Substitutions in a minibinder against a Bacteroidota peptidyl-prolyl cis-trans isomerase

The surface this binder covered on the target, a peptidyl-prolyl cis-trans isomerase from Bacteroidota, consisted of strands bearing aromatic and aliphatic side chains, bordered by acidic loops. The 64-residue minibinder met it mainly through an N-terminal loop and helices 3 and 4.

Target sequence: MIPPRPLGEVSVEDDAAIRDYLETHFYNYEEFATPPVDFDFKVKIDTIAGNNADKTPLIDQVSSETLTVSSSAFGLTEVENDVPHTLYYLIAREGVGENPTAVDSVYLRYSGFRLDGTVFDSNIGAPIWFDLPGTLTQSNPGTIRGFKEGLPKFKAGGETIVNEDGTFDITDFGSGIIFMPSGLAYFRGTQPGAAYAPLIFEIELLISETADHDRDGVPTKLEDLDGNGNLLNENTDNDGFPNYLDNDDDGDEIATRDEIEIDAEGNVTLTDTDGDGLPDYLDPDS

Starting binder: MAKDYRARKILSLEDMIEVLKRNFPEEFELFEKLTKGEMSMKDLIRYLRDKGLAKKIIFEILRR

In silico complex, binder last:
């Protein structure tokens, strides 16, 4: 039996492979800048070569965020904590709607593929609904962390227009690309068709809906205890229930409005009112 | 002029009314009174737009 590769080693190799891809590929940025009449706002990636030798590479257009992953996320016996993993993303079109949080529900089209171009998962015709946090049941574990962290970078479409014939329209949705190392995806899992696979997701974010997973009217977003949008990682006592699934409102480990900051875009942060370097929701007597 | 996205899933009056009734009962009761029980897709669409509920109704249907 081959032992799992060290998380830190894979992280460095994945980042190097992703950066090489970003240096050698481009997307249809000219169509997004000057849309043709029938443009569908789908991202298309191609290799910088031949007739495309002068294209601006993705590396010059992406944004990035460094996240940390620990060996415990994959049940590894080798202990590595807070290993840096870089998520890359590109906003090809700004949607006019809201950014979801990692604990919201979304309706999107996507295509997921490996760096060699092999598609392993896609919903490019009919969109699919995702509940980003999922549940603790094995039938709905949610989405991979790179999706949970990446999708909030994009805005959804505008108002949904219902037609008399029973169809509906969504305009001005966000389009973009997420690039993630395997530690933000499946790591040694072979769901992409290979273990230790960095992944690329082309996305079209149609609808974003703030979920209210309890009855007190507090959005699930305020229950994001680790600030990275992964409620399941915050529940470290192994009872299998993240805090957002507790709907008895039992004295509220969630910050009240007076203990939160909301910026001009509606982003919510938690303040540390006792000065010990922990957010107030980690101090149950505050 | 190209549309960004049009869903091919057909929304039925019956499904939308059931979702409205189940999830927004006060708004359903008002709609039923305003239409005197003769509820049409055209009237429902106008009502949902005016109440800002269209997105929520569609999302609930998509969850099923």
């Amino acid at each position: 039996m081959i032992p799992p590769r060290p998380l830190g080693e894979v992280s460095v190799e994945d980042d190097a492979a992703i950066r090489d891809y970003l240096e050698t590929h481009f997307y249809n940025y000219e169509e997004f800048a000057t849309p043709p009449v029938d443009f569908d706002f789908k991202v298309k990636i191609d290799t910088i070569a031949g007739n495309n030798a002068d294209k601006t590479p993705l590396i010059d257009q992406v944004s990035s965020e460094t996240l940390t992953v620990s060996s415990s996320a994959f049940g590894l016996t080798e202990v590595e904590n807070d290993v840096p993993h870089t998520l890359y993303y590109l906003i090809a079109r700004e949607g006019v709607g809201e950014n979801p949080t990692a604990v919201d529900s979304v309706y999107l089209r996507y295509s997921g593929f490996r760096l060699d171009g092999t598609v392993f998962d896609s919903n490019i015709g009919a969109p699919i609904w995702f509940d980003l946090p999922g549940t603790l049941t094995q039938s709905n574990p949610g989405t991979i962390r790179g999706f949970k962290e990446g999708l909030p970078k994009f805005k959804a479409g505008g108002e949904t227009i219902v037609n008399e014939d029973g169809t509906f329209d969504i305009t001005d949705f966000g389009s973009g690309i997420i690039f993630m190392p395997s530690g933000l995806a499946y790591f040694r899992g072979t769901q992409p068709g290979a273990a230790y696979a960095p992944l690329i997701f082309e996305i079209e974010l149609l609808i974003s809906e703030t979920a209210d997973h309890d009855r007190d009217g507090v959005p699930t977003k305020l229950e994001d205890l680790d600030g990275n949008g992964n409620l399941l990682n915050e529940n470290t006592d192994n009872d299998g229930f993240p805090n957002y699934l507790d709907n008895d409102d039992d004295g509220d480990e969630i910050a009240t409005r007076d203990e939160i900051e909301i910026d001009a875009e509606g982003n919510v942060t938690l303040t540390d009112t006792d000065g010990d370097g922990l957010p107030d929701y980690l101090d149950p007597d505050s | 002029m190209a549309k960004d996205y049009r869903a091919r899933k057909i929304l039925s009056l019956e499904d939308m009314i059931e979702v409205l009734k189940r999830n927004f009962p006060e708004e359903f009761e008002l709609f039923e009174k305003l239409t005197k029980g003769e509820m049409s897709m055209k009237d429902l669409i106008r009502y949902l737009r005016d109440k800002g509920l269209a997105k929520k109704i569609i999302f609930e249907i998509l969850r099923r």

Every structure and every effect on binding here came from computation, not experiment. Each step was compared with the template, meaning the best design up to that point.

Step 1. A2K replaced a binder loop alanine that only grazed target Asp38 and Phe39. The variant was predicted to bind about as tightly as the template, which was kept. Lys2 found no lasting partner despite the acidic surroundings, perhaps because the chain end was too mobile.

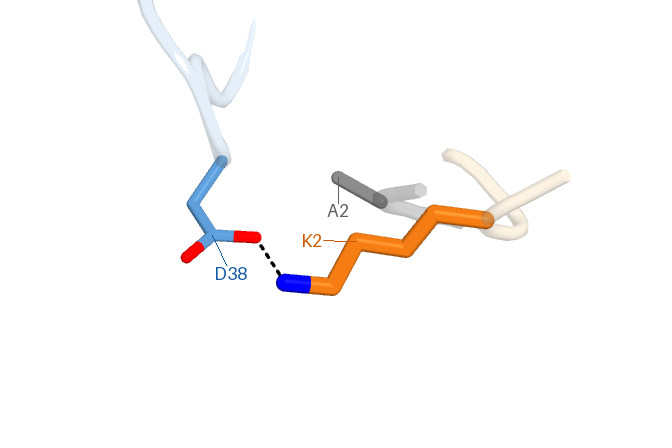
A2K near target Asp38, with the old binder overlaid on the new pose (old side chain gray, new one orange, target residues blue). Dashes in these pictures mark polar contacts in a single prediction; the discussion ignores those that don't recur across predictions.

Step 2. A7F enlarged a binder loop residue that lay against target Phe168 and shared a backbone hydrogen bond with it. The modelled effect on binding was roughly neutral, and the template stood. The binder sat differently, with Phe7 against target Pro127, Ile170 and Leu206 and its backbone bonded to Ile170, apparently trading one arrangement for a comparable one.

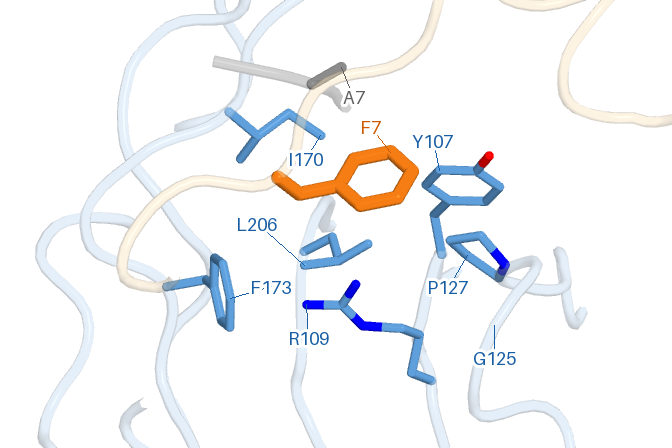
A7F among target Pro127, Ile170 and Leu206, with the old binder overlaid on the new pose.

Step 3. L11Y changed a binder loop leucine that touched target Val162, Gly166 and Phe168 and made a backbone hydrogen bond to Gly166. Placed in the template, it left predicted binding about where it was and was not kept. Tyr11 merely brushed Gly166, and the contacts did not explain why that loss cost so little.

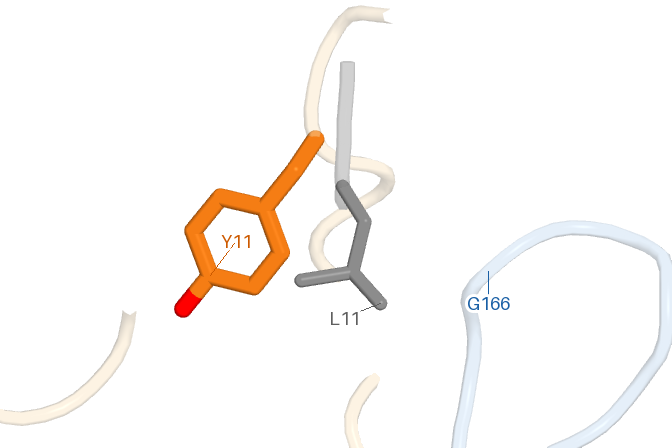
L11Y beside target Gly166, with the old binder overlaid on the new pose.

Step 4. F59I removed a ring from binder helix 4 that rested on target Ser105, Trp129, Ile207 and Glu209. The variant was expected to surpass the template, and replaced it. Ile59 kept all those partners except Ser105, and binder Leu62 now reached Trp129. The smaller, branched side chain may have let the helix settle better against the tryptophan.

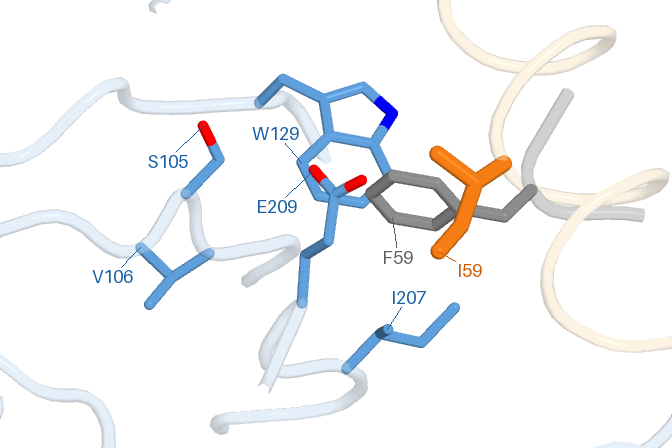
F59I with target Ser105, Trp129, Ile207 and Glu209.

Step 5. K3R exchanged a binder loop lysine lying against target Asp169. Binding was predicted to be tighter, and the substitution was carried forward. Arg3 touched target Asp38 instead, while binder Tyr5 reached target Phe168 and binder Ile10 gained a backbone hydrogen bond to target Gly166. No salt bridge appeared at Arg3, so the benefit may have come from reseating the loop.

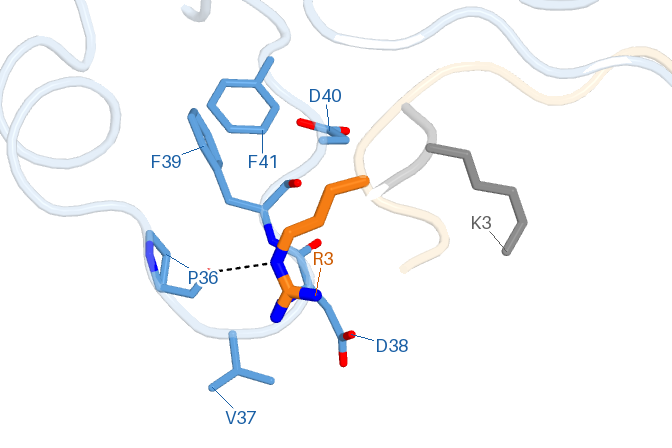
K3R by the target loop from Pro36 to Phe41, with the old binder overlaid on the new pose.

Step 6. D4A removed a binder loop carboxylate that formed a salt bridge with target Arg93, touched Thr171 and hydrogen-bonded to the backbone of Asp172, close to that residue's own negative charge. The computed effect on binding was negative, so Asp4 stayed. Ala4 retained only Thr171, and binder Tyr5 left target Phe168. Those losses probably outweighed any relief of repulsion.

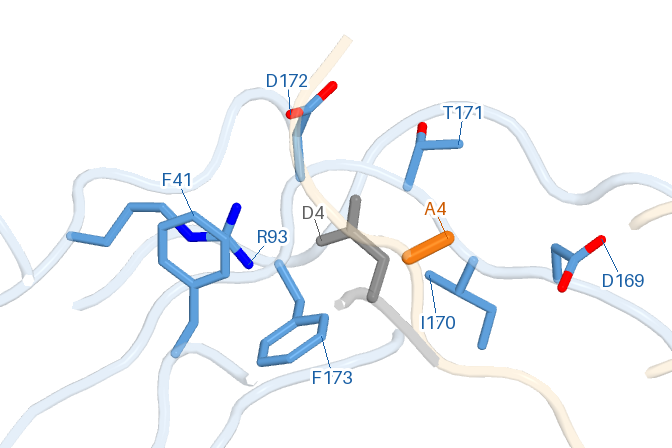
D4A with target Arg93, Thr171 and Asp172.

Step 7. I58V trimmed a residue of binder helix 4 that sat on target Thr160, Val162 and Phe168. It shifted predicted binding favorably and joined the template. Val58 held Thr160 and Phe168 but not Val162, and binder Lys55 gained contact with Thr160. As at position 59, less bulk seemed to help the helix fit the strands.

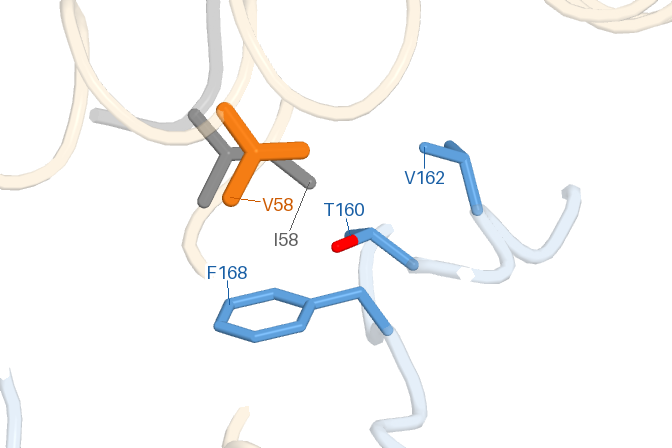
I58V with target Thr160, Val162 and Phe168.

Step 8. L11F put a ring where binder Leu11 touched target Val162, Gly166 and Phe168. The variant was expected to fall far short of the template and was dropped. Phe11 kept its backbone bond but exchanged Phe168 for Thr167. Binder Lys9 lost target Asp165, and binder Ile10 lost both Phe168 and its bond to Gly166. In this template, the ring probably pushed the neighboring loop residues out of place.

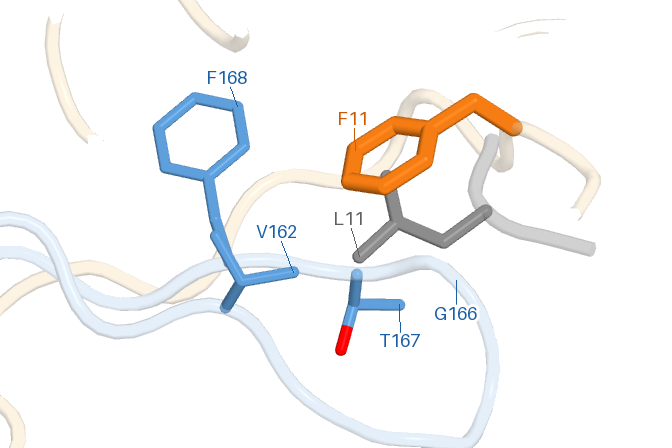
L11F with target Val162, Gly166, Thr167 and Phe168.

Step 9. Y5I and L11H came together. Binder Tyr5 had spread across target Arg109, Pro127, Phe168, Ile170, Phe173 and Leu206, while Leu11 covered Val162, Gly166 and Phe168. The variant was predicted to bind much more loosely, and neither substitution was kept. Ile5 reached only Arg109, Ile170 and Leu206, and His11 lost the leucine's packing, although both kept their backbone bonds. Reduced nonpolar contact was a likely cause, but the blame could not be divided between them.

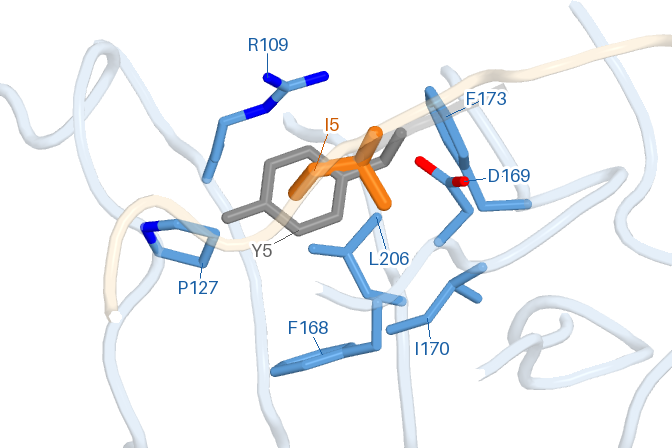
Y5I with target Arg109, Pro127, Ile170, Phe173 and Leu206.

Step 10. L62F enlarged a leucine of binder helix 4 nestled among target Tyr107, Trp129 and Phe168. The modelled effect was strongly negative, so Leu62 remained. The variant could not be placed reliably on the target, leaving no new contacts to interpret. A rigid ring may simply have been too large for this aromatic pocket.

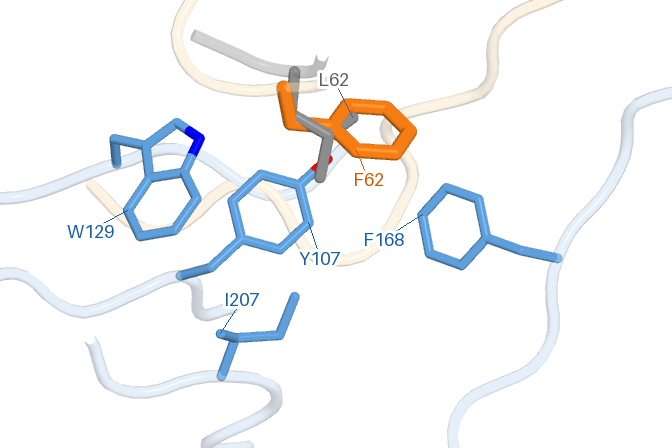
L62F among target Tyr107, Trp129 and Phe168, with the variant overlaid on the earlier design's pose.

Step 11. D4A returned on the updated template, where binder Asp4 touched only target Thr171. It again shifted predicted binding unfavorably and was discarded. Ala4 kept Thr171 and binder Arg3 gained a backbone bond to target Asp172, but binder Tyr5 again lost target Phe168. The Arg93 salt bridge could therefore not explain both results; an effect on how the loop sat might.

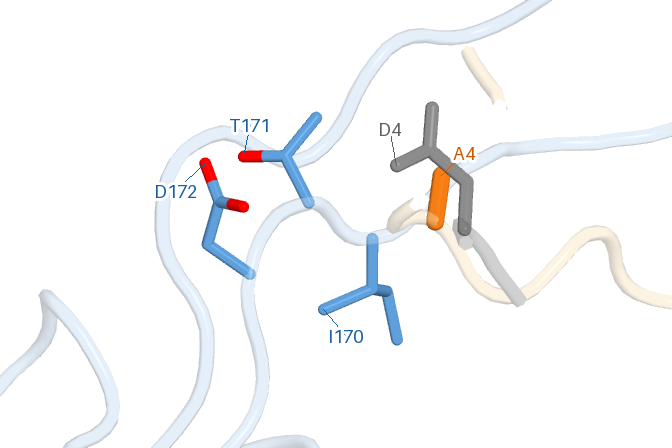
D4A with target Ile170, Thr171 and Asp172.

Step 12. A7M and L11H altered the binder loop where Ala7 lay on target Phe168 and Leu11 on Val162, Gly166 and Phe168, each also bonded through its backbone. The pair was expected to fall well below the template, which stayed. No dependable bound arrangement emerged. Both variants containing His11 fared badly, but histidine was never tested alone.

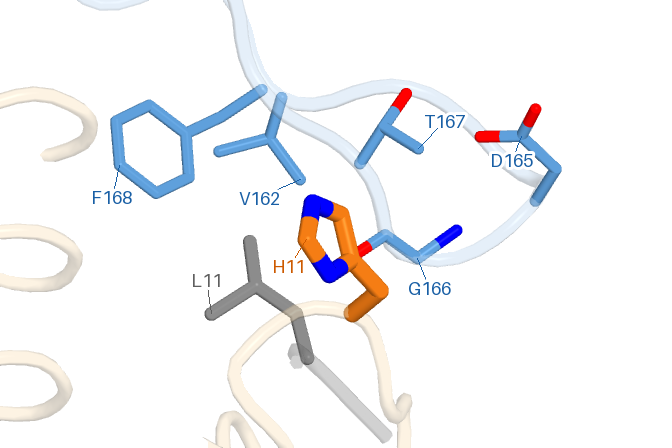
L11H near target Val162, Gly166 and Phe168, with the variant overlaid on the earlier design's pose.

Step 13. R49N replaced an arginine of binder helix 3 that only skimmed target Glu159. Predicted binding was far weaker, so Arg49 was retained. Asn49 made no stable contact, and binder Ile10 lost its backbone bond to target Gly166. The contacts hardly explained so large a drop, though reduced attraction to an acidic target or asparagine's poor helix propensity might have contributed.

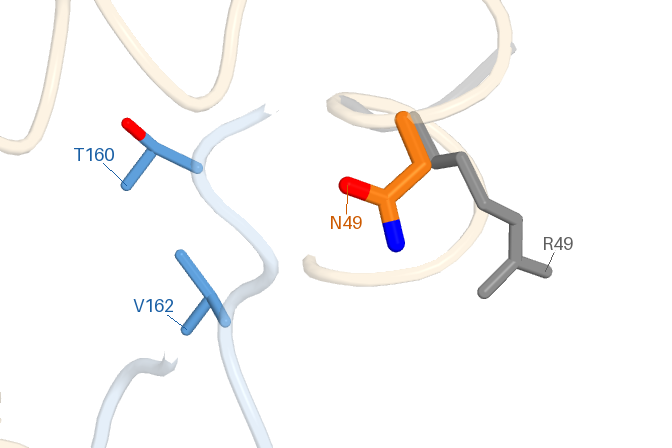
R49N with target Thr160 and Val162, with the old binder overlaid on the new pose.

Step 14. A7S and I45V changed binder Ala7, on target Phe168, and Ile45 of binder helix 3, on target Val162, Asn163 and Glu164. Their computed effect was positive, and both entered the template. Ser7 kept the alanine's contacts and added a hydrogen bond to the Phe168 backbone, while Val45 touched only Val162. Some loop contacts lapsed, including binder Ile10's bond to target Gly166. The new hydroxyl or the reduced bulk could have helped, but neither was isolated.

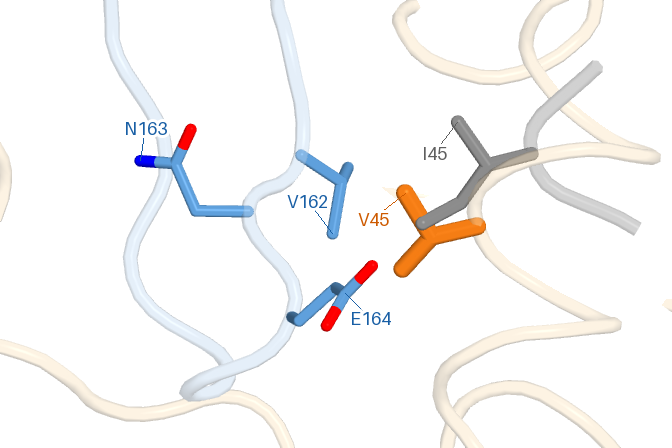
I45V with target Val162, Asn163 and Glu164.

Step 15. V19A shortened a residue of binder helix 1 that had no persistent target contact. It left predicted binding essentially unchanged and was not adopted. Ala19 also stayed off the target, which probably explained the indifference.

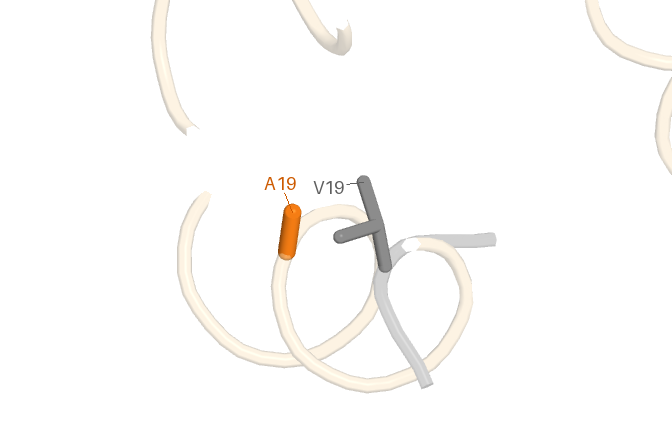
V19A, with no target residue close enough to draw.

Step 16. I10P and L11F changed binder Ile10, against target Gly166, and Leu11, which now touched Phe168 and bonded to the Gly166 backbone. The variant was expected to roughly equal the template, which was kept. Pro10 touched Gly166 and Thr167, Phe11 preserved the leucine's contacts, and binder Tyr5 regained Phe168. Given step 8, tolerance of Phe11 seemed to depend on context, whether the proline or the substitutions from step 14.

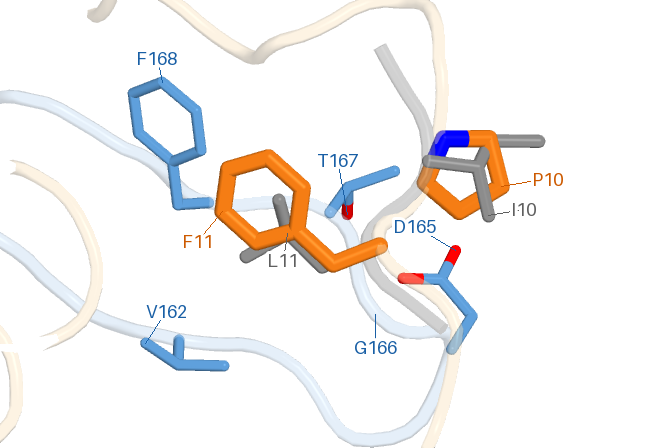
I10P and L11F with target Gly166, Thr167 and Phe168.

The best design was the one from step 14, carrying K3R, A7S, I45V, I58V and F59I. It was predicted to bind far better than the start, with a confidently modelled interface.

Final binder: MARDYRSRKILSLEDMIEVLKRNFPEEFELFEKLTKGEMSMKDLVRYLRDKGLAKKIVIEILRR

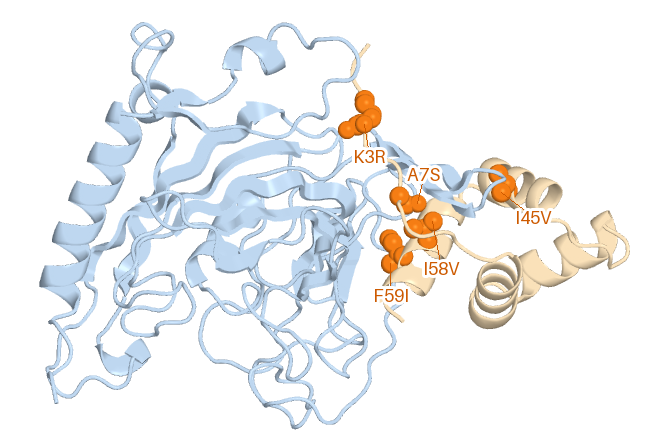
The final complex, with the target pale blue, the binder pale orange and side chains differing from the start as orange spheres.

For this target, the predictions favored a binder loop whose positions 5, 7 and 11 made backbone hydrogen bonds to target Ile170, Phe168 and Gly166. The preferred loop had arginine at 3, aspartate at 4 near target Arg93, a broad tyrosine at 5, a small residue at 7 and leucine at 11. Binder Arg6 and Arg63 formed salt bridges with target Asp169 and Glu209, although neither was varied.

On the binder helices, the predictions favored compact aliphatic side chains: valine at 58 over target Thr160 and Phe168, isoleucine at 59 against Trp129 and Ile207, and leucine at 62 in the aromatic pocket. Valine at 45, on target Val162, was supported only alongside Ser7. The substitutions to avoid were alanine at 4, asparagine at 49, phenylalanine at 62 and the pairs containing His11, while a ring at 11 was at best neutral and once very costly.